# Designing a minibinder against Arabidopsis SKP1-like protein 7

Target sequence: MSTKKIMLKSSDGKMFEIEEETARQCQTIAHMIEAECTDNVIPVSNVTSEILEMVIEYCNKHHVDAANPCSDEDLKKWDKEFMEKDQYTIFHLMNAAYDLHIKSLLALAYQTVADMVNDNKWAFE

Starting binder, 64 residues: QLEGYSEEDREALSLAFRIYDFFIRFFFRARNGNPEALEEVRFLESVRDKRSYEFLEIFRELNQ

Modelled complex:
């Protein structure tokens, strides 16, 4: 039952330890795990430590544990609060989600930008 | 490539292009205070079309 932990290395060199199950939500990372036998450190070359920390936080929250399921409504509220970030941060989260193939995070970031543009909160003009 | 696209697909694709165009403009306006902003503009311009079509596939999954 014990899951293996893996190490992710951000583009600025910081190391993050996560559960392998959480990392498998990222298609790119899952492929790296399966393709490489030396599974100690997986570089995430285009993601700074600040953004990678947010990505991991998202993935941990969305990792469904049968012992602690989160309701759909609670998760939607969490997602909304998680996306209360500036334009620069949302942009980098979009790129990270794209590069790591985290479809749910990418869609969340896309919807956030569309909503902000429609509400004129960001100077879209 | 637009053959066979529904109106919903075209709308999603249009939104994806608008999101990338928004960030292209965002970084272009920031260029004088951020020397790397023009690199972001060039990058976004180079990937906008491909990534917009890839967003369309993800958007379809979300609406199922």
């Amino acid at each position: 039952m014990s899951t293996k932990k893996i190490m992710l290395k951000s583009s600025d060199g910081k190391m993050f330890e996560i559960e392998e199950e959480t990392a498998r939500q990222c298609q790119t990372i899952a492929h790296m795990i399966e393709a490489e036998c030396t599974d100690n450190v997986i570089p995430v070359s285009n993601v700074t430590s600040e953004i990678l920390e947010m990505v991991i936080e998202y993935c941990n929250k969305h990792h469904v544990d049968a012992a602690n399921p989160c309701s759909d409504e609670d998760l939607k509220k969490w997602d909304k609060e998680f996306m209360e970030k500036d334009q620069y941060t949302i942009f980098h989260l979009m790129n990270a989600a794209y590069d790591l193939h985290i479809k749910s995070l990418l869609a969340l970031a896309y919807q956030t930008v569309a909503d902000m543009v429609n509400d004129n909160k960001w100077a879209f003009e | 490539q637009l053959e066979g696209y529904s109106e919903e697909d075209r709308e999603a694709l249009s939104l994806a292009f608008r999101i990338y165009d928004f960030f292209i403009r965002f970084f272009f306006r920031a260029r004088n205070g951020n020397p790397e902003a023009l690199e972001e503009v060039r990058f976004l311009e180079s990937v906008r079309d491909k990534r917009s079509y890839e967003f369309l596939e993800i958007f379809r999954e979300l609406n199922q």

The site on SKP1-like protein 7 was mostly helical, running from Q87 to N118, with W122, F124 and E125 in a loop beyond. The binder met it with two helices. All structures and outcomes here were computed, and none was measured experimentally. Each trial was compared with the working design, the best so far, beginning with the starting binder.

## Trial 1

The substitutions were L to F at position 15 (helix 1), which had no stable target contact, and I to L at position 58 (helix 2), which lay against target K103. For predicted binding, the pair was very harmful. No reliable pose emerged, leaving the cause unclear.

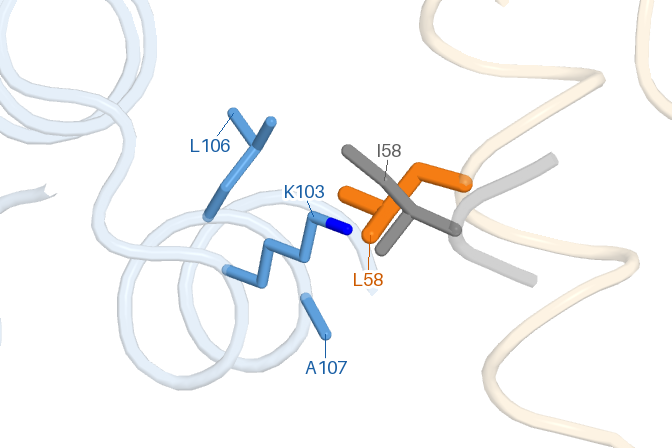
I to L at position 58 near target K103, L106 and A107, with the old side chain gray, the new one orange and target residues blue. Dashes in these pictures mark polar contacts in a single prediction; the discussion ignores those that don't recur across predictions.

## Trial 2

R to L at position 18 (helix 1) came with F to W at position 43 (helix 2). R18 had grazed target V117 and N118, while F43 had no lasting contact. The pair strengthened predicted binding and was carried forward. L18 packed on target V117, and W43 reached F91 and N95. Added nonpolar contact plausibly helped, though neither substitution was tested alone.

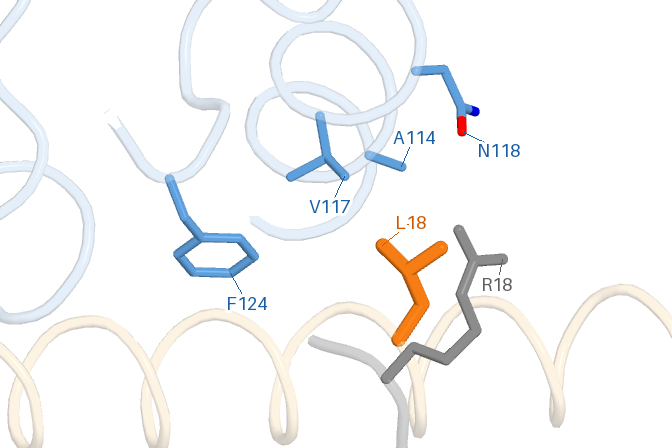
R to L at position 18, with target A114, V117, N118 and F124.

## Trial 3

F to A at position 26 and E to D at position 40 shortened side chains that rested on target Q87 and F91, respectively. All told, the variant was predicted to bind more weakly. A26 only brushed target F124, D40 only brushed Y88, and binder Y20 lost its packing on target Y110. The shorter residues probably covered too little surface.

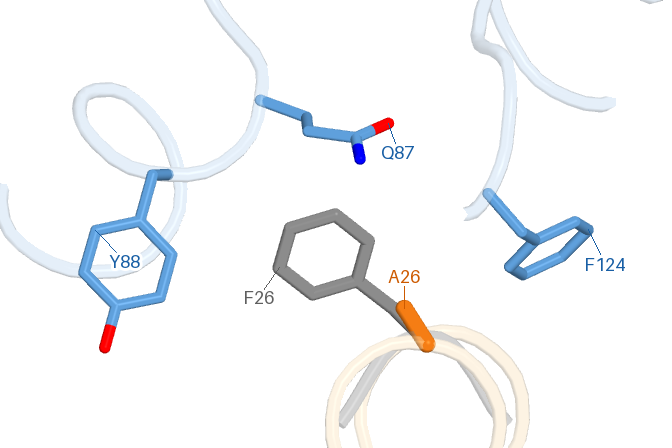
F to A at position 26, with target Q87, Y88 and F124.

## Trial 4

A to L at position 16 and F to H at position 55 changed two residues touching target Y110. Relative to the working design, the variant was predicted to bind far worse. Its placement was uncertain. Leucine may have crowded Y110, or the more polar histidine may have suited it poorly.

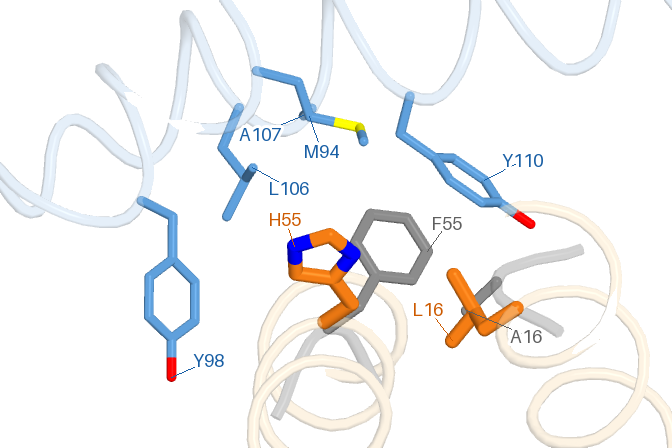
F to H at position 55 and A to L at position 16, with target M94, Y98, L106, A107 and Y110.

## Trial 5

A to L at position 16, beside target Y110, was now paired with F to I at position 22, whose ring contacted target Q87, V113, V117, W122 and F124. This greatly hurt predicted binding. L16 still touched Y110, but I22 kept only V117. The pose shifted: binder Y20 moved from target Y110 to F91 and N95, and binder F23 lost target M94. Losing the ring was a plausible cause, but so was L16.

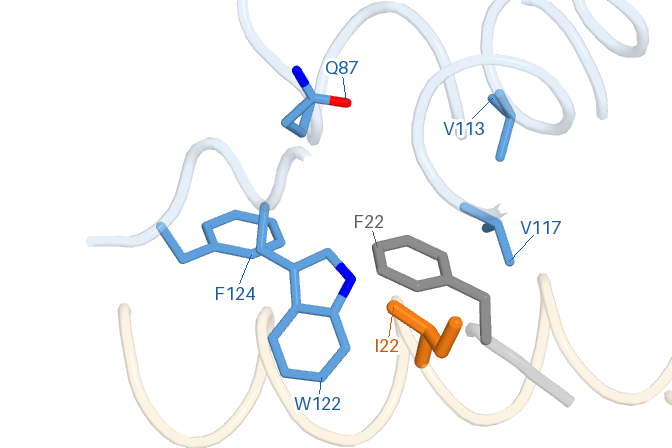
F to I at position 22, with target Q87, V113, V117, W122 and F124.

## Trial 6

F to M at position 22 replaced that same ring, and R to I at position 29 replaced a residue that packed on target F124 and hydrogen-bonded to its backbone. For predicted binding, the combination was strongly detrimental. No dependable pose was found. Both replacements for F22 lacked its flat aromatic face, which may matter, though neither came alone.

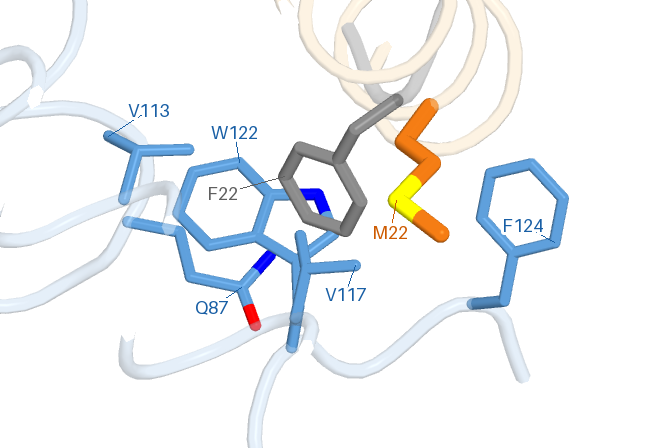
F to M at position 22, with target Q87, V113, V117, W122 and F124.

## Trial 7

F to M at position 27, which lay on target Y88 and F91, accompanied R to F at position 29, the partner of the target F124 backbone. The pair weakened predicted binding. M27 kept both neighbors, and F29 packed on F124 without the hydrogen bond. Binder F26 gained target Y88, while binder E40 lost target F91. Methionine may have fitted the aromatic patch less well, but its effect was not isolated.

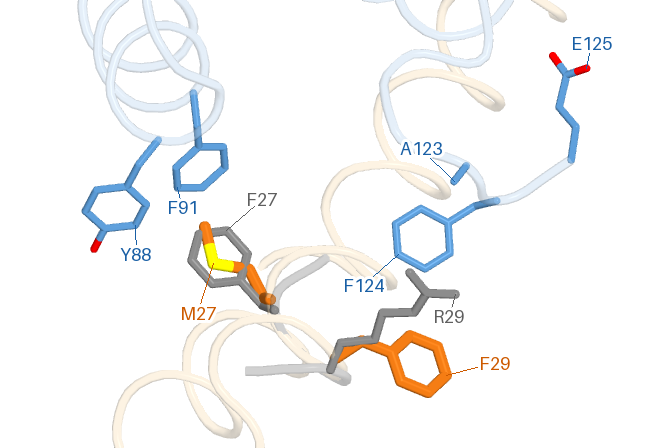
F to M at position 27 and R to F at position 29, with target Y88, F91, A123, F124 and E125.

## Trial 8

The substitutions were F to K at position 23, set against target F91, M94 and V113, and L to K at position 62, which skimmed target K103 and A107. Overall, the variant was expected to bind much more weakly. It had no credible pose. K23 would put a charge among hydrophobic residues, and K62 might repel target K103.

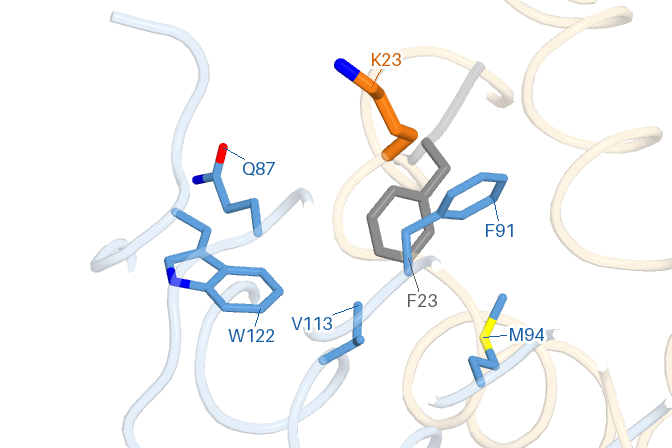
F to K at position 23, overlaid on the earlier design's pose, with target Q87, F91, M94, V113 and W122.

## Trial 9

A to R at position 30, which had no persistent contact, came with E to D at position 54, which packed on and hydrogen-bonded to target Y98. The variant was predicted to bind better and became the working design. D54 kept both interactions, and R30 just reached target Y88. Binder F26, R29 and F55 gained contact with target Y88, E125 and A107, respectively. This suggested a closer overall fit, attributable to neither substitution individually.

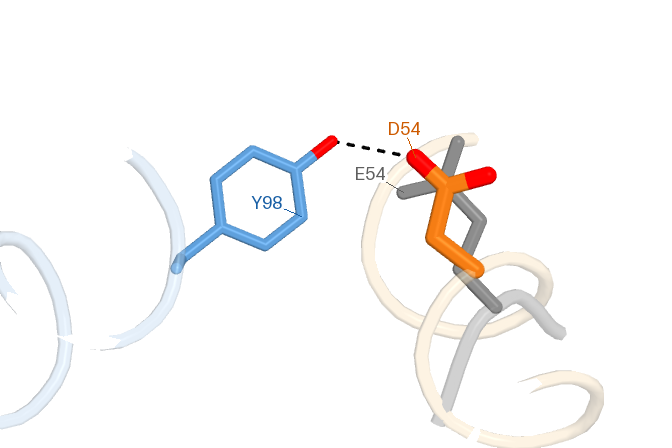
E to D at position 54, with target Y98.

## Trial 10

F to W at position 27 enlarged the ring on target Y88 and F91. R to H at position 29 replaced a residue that hydrogen-bonded to the target F124 backbone and touched E125. Predicted binding hardly changed, and neither was kept. W27 retained both neighbors, H29 packed on F124 and E125, and binder R30 took over the backbone bond. Binder F22 and F26 also gained target A123 and F124, respectively. These contacts may have compensated for losing R29.

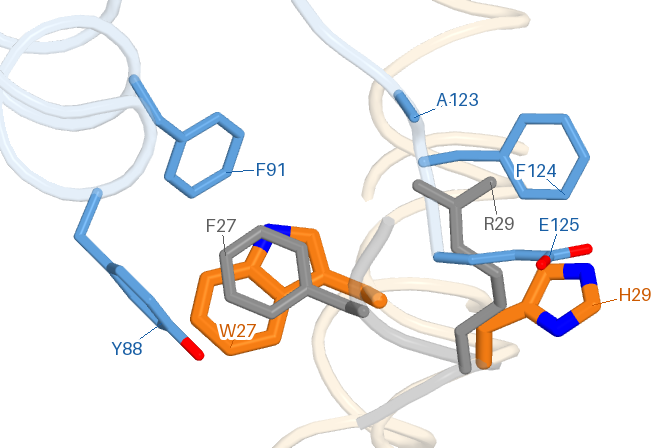
R to H at position 29 and F to W at position 27, with target Y88, F91, A123, F124 and E125.

## Trial 11

F to K at position 27 alone replaced the ring on target Y88 and F91. For predicted binding, it was severely harmful. The complex could not be modelled reliably. Together with the tryptophan and methionine variants, this suggested that the patch preferred an aromatic partner and tolerated charge poorly.

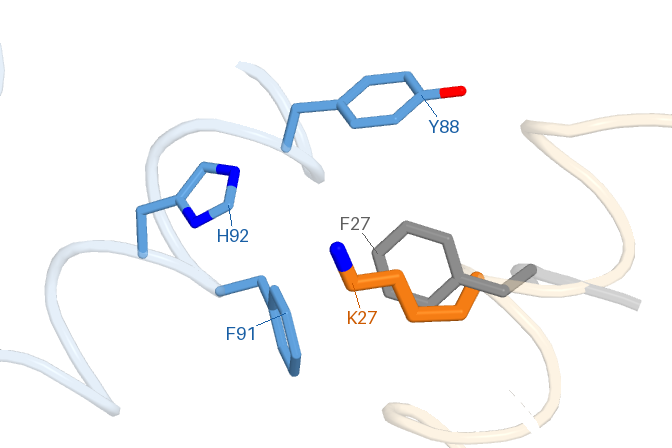
F to K at position 27, overlaid on the earlier design's pose, with target Y88, F91 and H92.

## Trial 12

K to L at position 50 was paired with R to K at position 51. K50 had grazed target Y98, whereas R51 packed on it, hydrogen-bonded to N95 and formed a salt bridge with D99. The pair sharply weakened predicted binding. No clear pose remained. Lysine keeps the charge but lacks arginine's branched guanidinium group, so it perhaps could not serve all those partners. L50 may also have contributed.

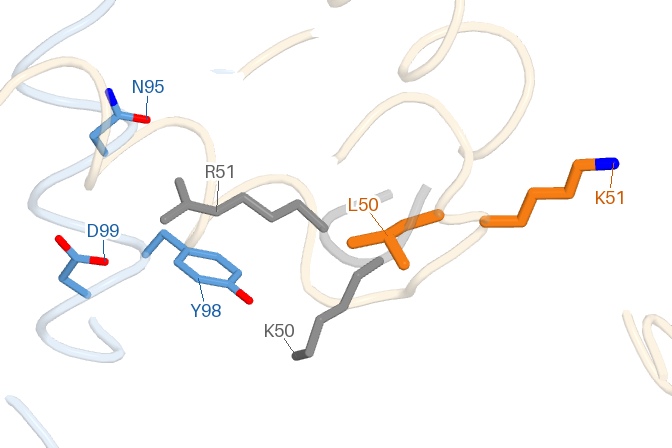
R to K at position 51 and K to L at position 50, overlaid on the earlier design's pose, with target N95, Y98 and D99.

## Trial 13

I to V at position 19 trimmed a side chain nestled against target M94, Y110 and V113. The variant was predicted to bind more strongly and became the working design. V19 kept the same neighbors, so the contacts did not explain the gain. Removing one carbon may have eased a tight fit.

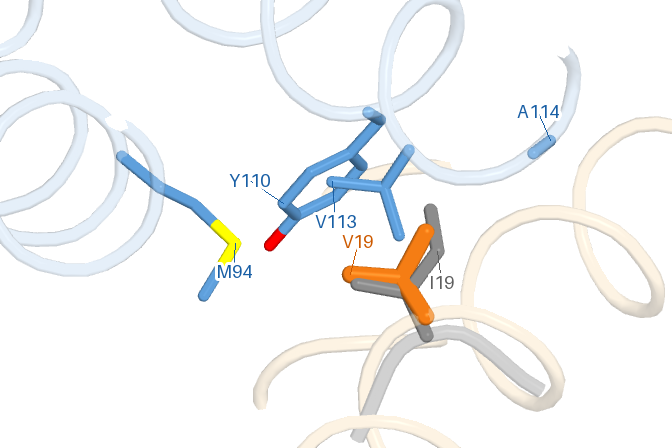
I to V at position 19, with target M94, Y110, V113 and A114.

## Trial 14

L to F at position 18, by then against target A114, came with Y to I at position 20, which packed on target M94 and Y110 and hydrogen-bonded to the latter. The variant was expected to bind far worse. F18 added target V117, and binder F55 gained Y98, but I20 made no stable contact. Binder R51 lost its bonds to target N95 and D99, and binder F22 lost Q87. Removing the tyrosine seemed the likelier cause, though F18 could not be excluded.

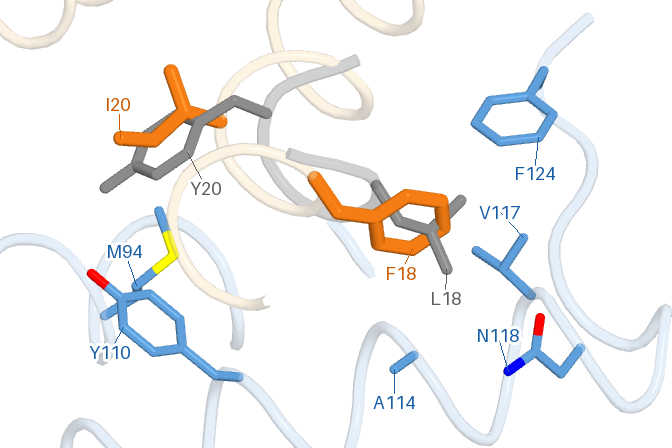
L to F at position 18 and Y to I at position 20, with target M94, Y110, A114, V117, N118 and F124.

## Trial 15

L to T at position 15 altered a residue that now touched target Y110, Q111 and A114. It made no appreciable difference to predicted binding and was not kept. T15 retained only Y110, suggesting that the other contacts contributed little.

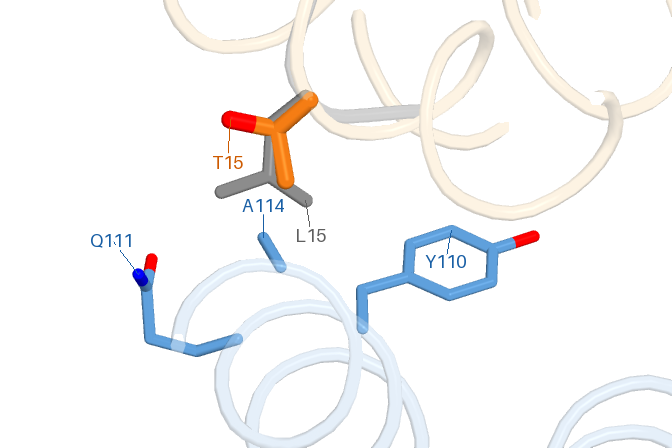
L to T at position 15, with target Y110, Q111 and A114.

## Trial 16

F to H at position 26, on target Q87 and Y88, accompanied R to N at position 51, which engaged target N95, Y98 and D99. For predicted binding, the pair was highly damaging. The pose was unresolved. Short, neutral asparagine cannot form the salt bridge, and histidine is more polar than phenylalanine, so either could have been responsible.

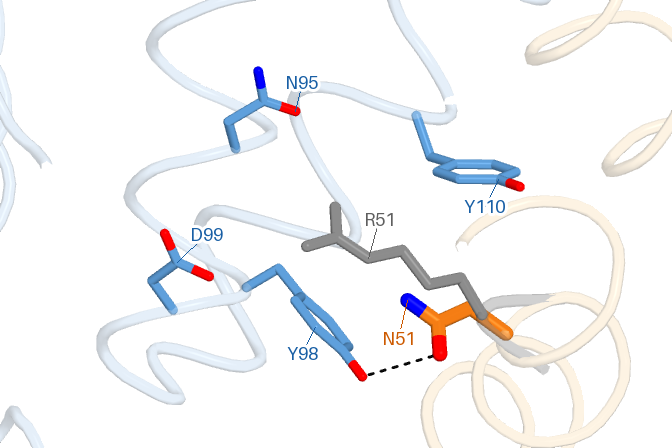
R to N at position 51, with target N95, Y98, D99 and Y110.

## Trial 17

S to R at position 46, which had no regular contact, came with E to D at position 61, salt-bridged to target K103. The pair left predicted binding essentially unchanged and was not adopted. R46 found no steady partner, while D61 kept the bridge. Either acid apparently sufficed.

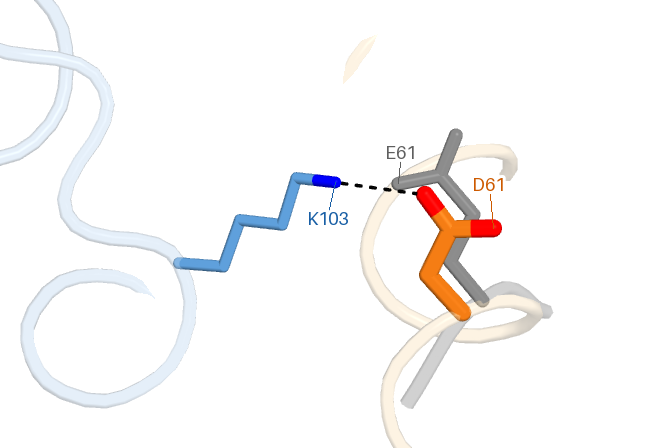
E to D at position 61, with target K103.

## Trial 18

F to H at position 26, against target Q87 and Y88, was combined with E to L at position 61, the salt-bridge partner of target K103. All told, the variant was predicted to bind much more weakly. No trustworthy pose emerged. Leucine cannot pair with lysine's charge, but both H26 variants fared badly, so the bridge's importance remained uncertain.

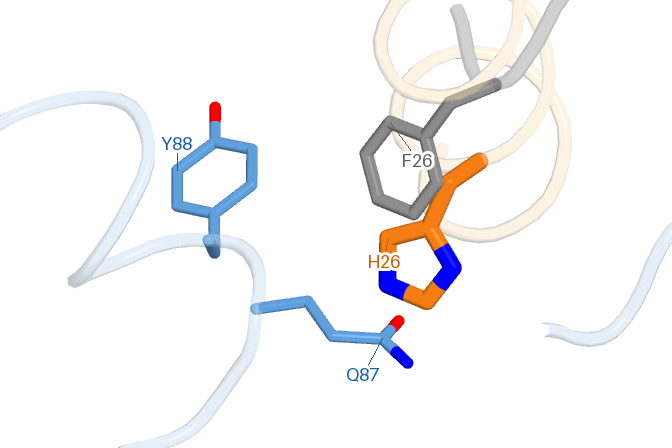
F to H at position 26, with target Q87 and Y88.

## The final design

The best design came from trial 13: QLEGYSEEDREALSLAFLVYDFFIRFFFRRRNGNPEALEEVRWLESVRDKRSYDFLEIFRELNQ

It carried R to L at position 18, I to V at position 19, A to R at position 30, F to W at position 43 and E to D at position 54. Its modelled interface was confident, and its predicted binding was far better than the starting binder's.

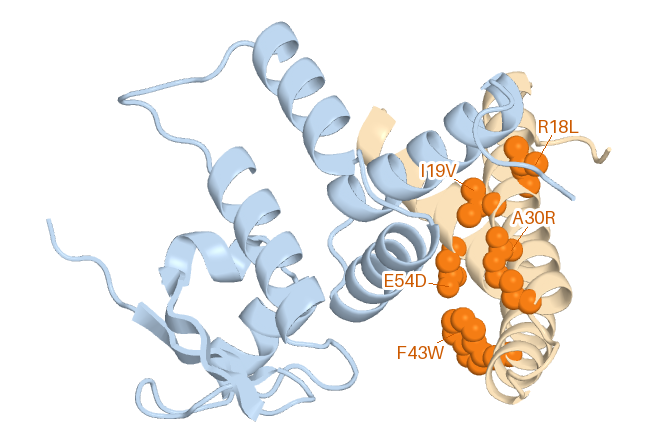
The final complex, with the target pale blue, the binder pale orange and side chains that differ from the start as orange spheres.

## What this target wants

The predictions favored an aromatic face on helix 1: binder F22 against target V113, V117, W122 and F124, F23 against F91 and M94, F26 against Q87 and Y88, and F or W at position 27 against Y88 and F91. Beside target Y110, they favored binder A16, V19 and a hydrogen-bonding Y20, with a nonpolar L18 nearby at target A114.

On helix 2, they favored binder W43 and F55 against target F91 and Y110, respectively, and R51 spanning target N95, Y98 and D99. Acids suited position 54, by target Y98, and position 61, by target K103.

The predictions argued against charge in the hydrophobic face, loss of its rings, extra bulk at position 16 and replacement of R51. Only the preferences for valine over isoleucine at position 19 and against lysine at position 27, along with tolerance of threonine at position 15, rested on single substitutions. The rest were inferred from paired changes and modelled contacts.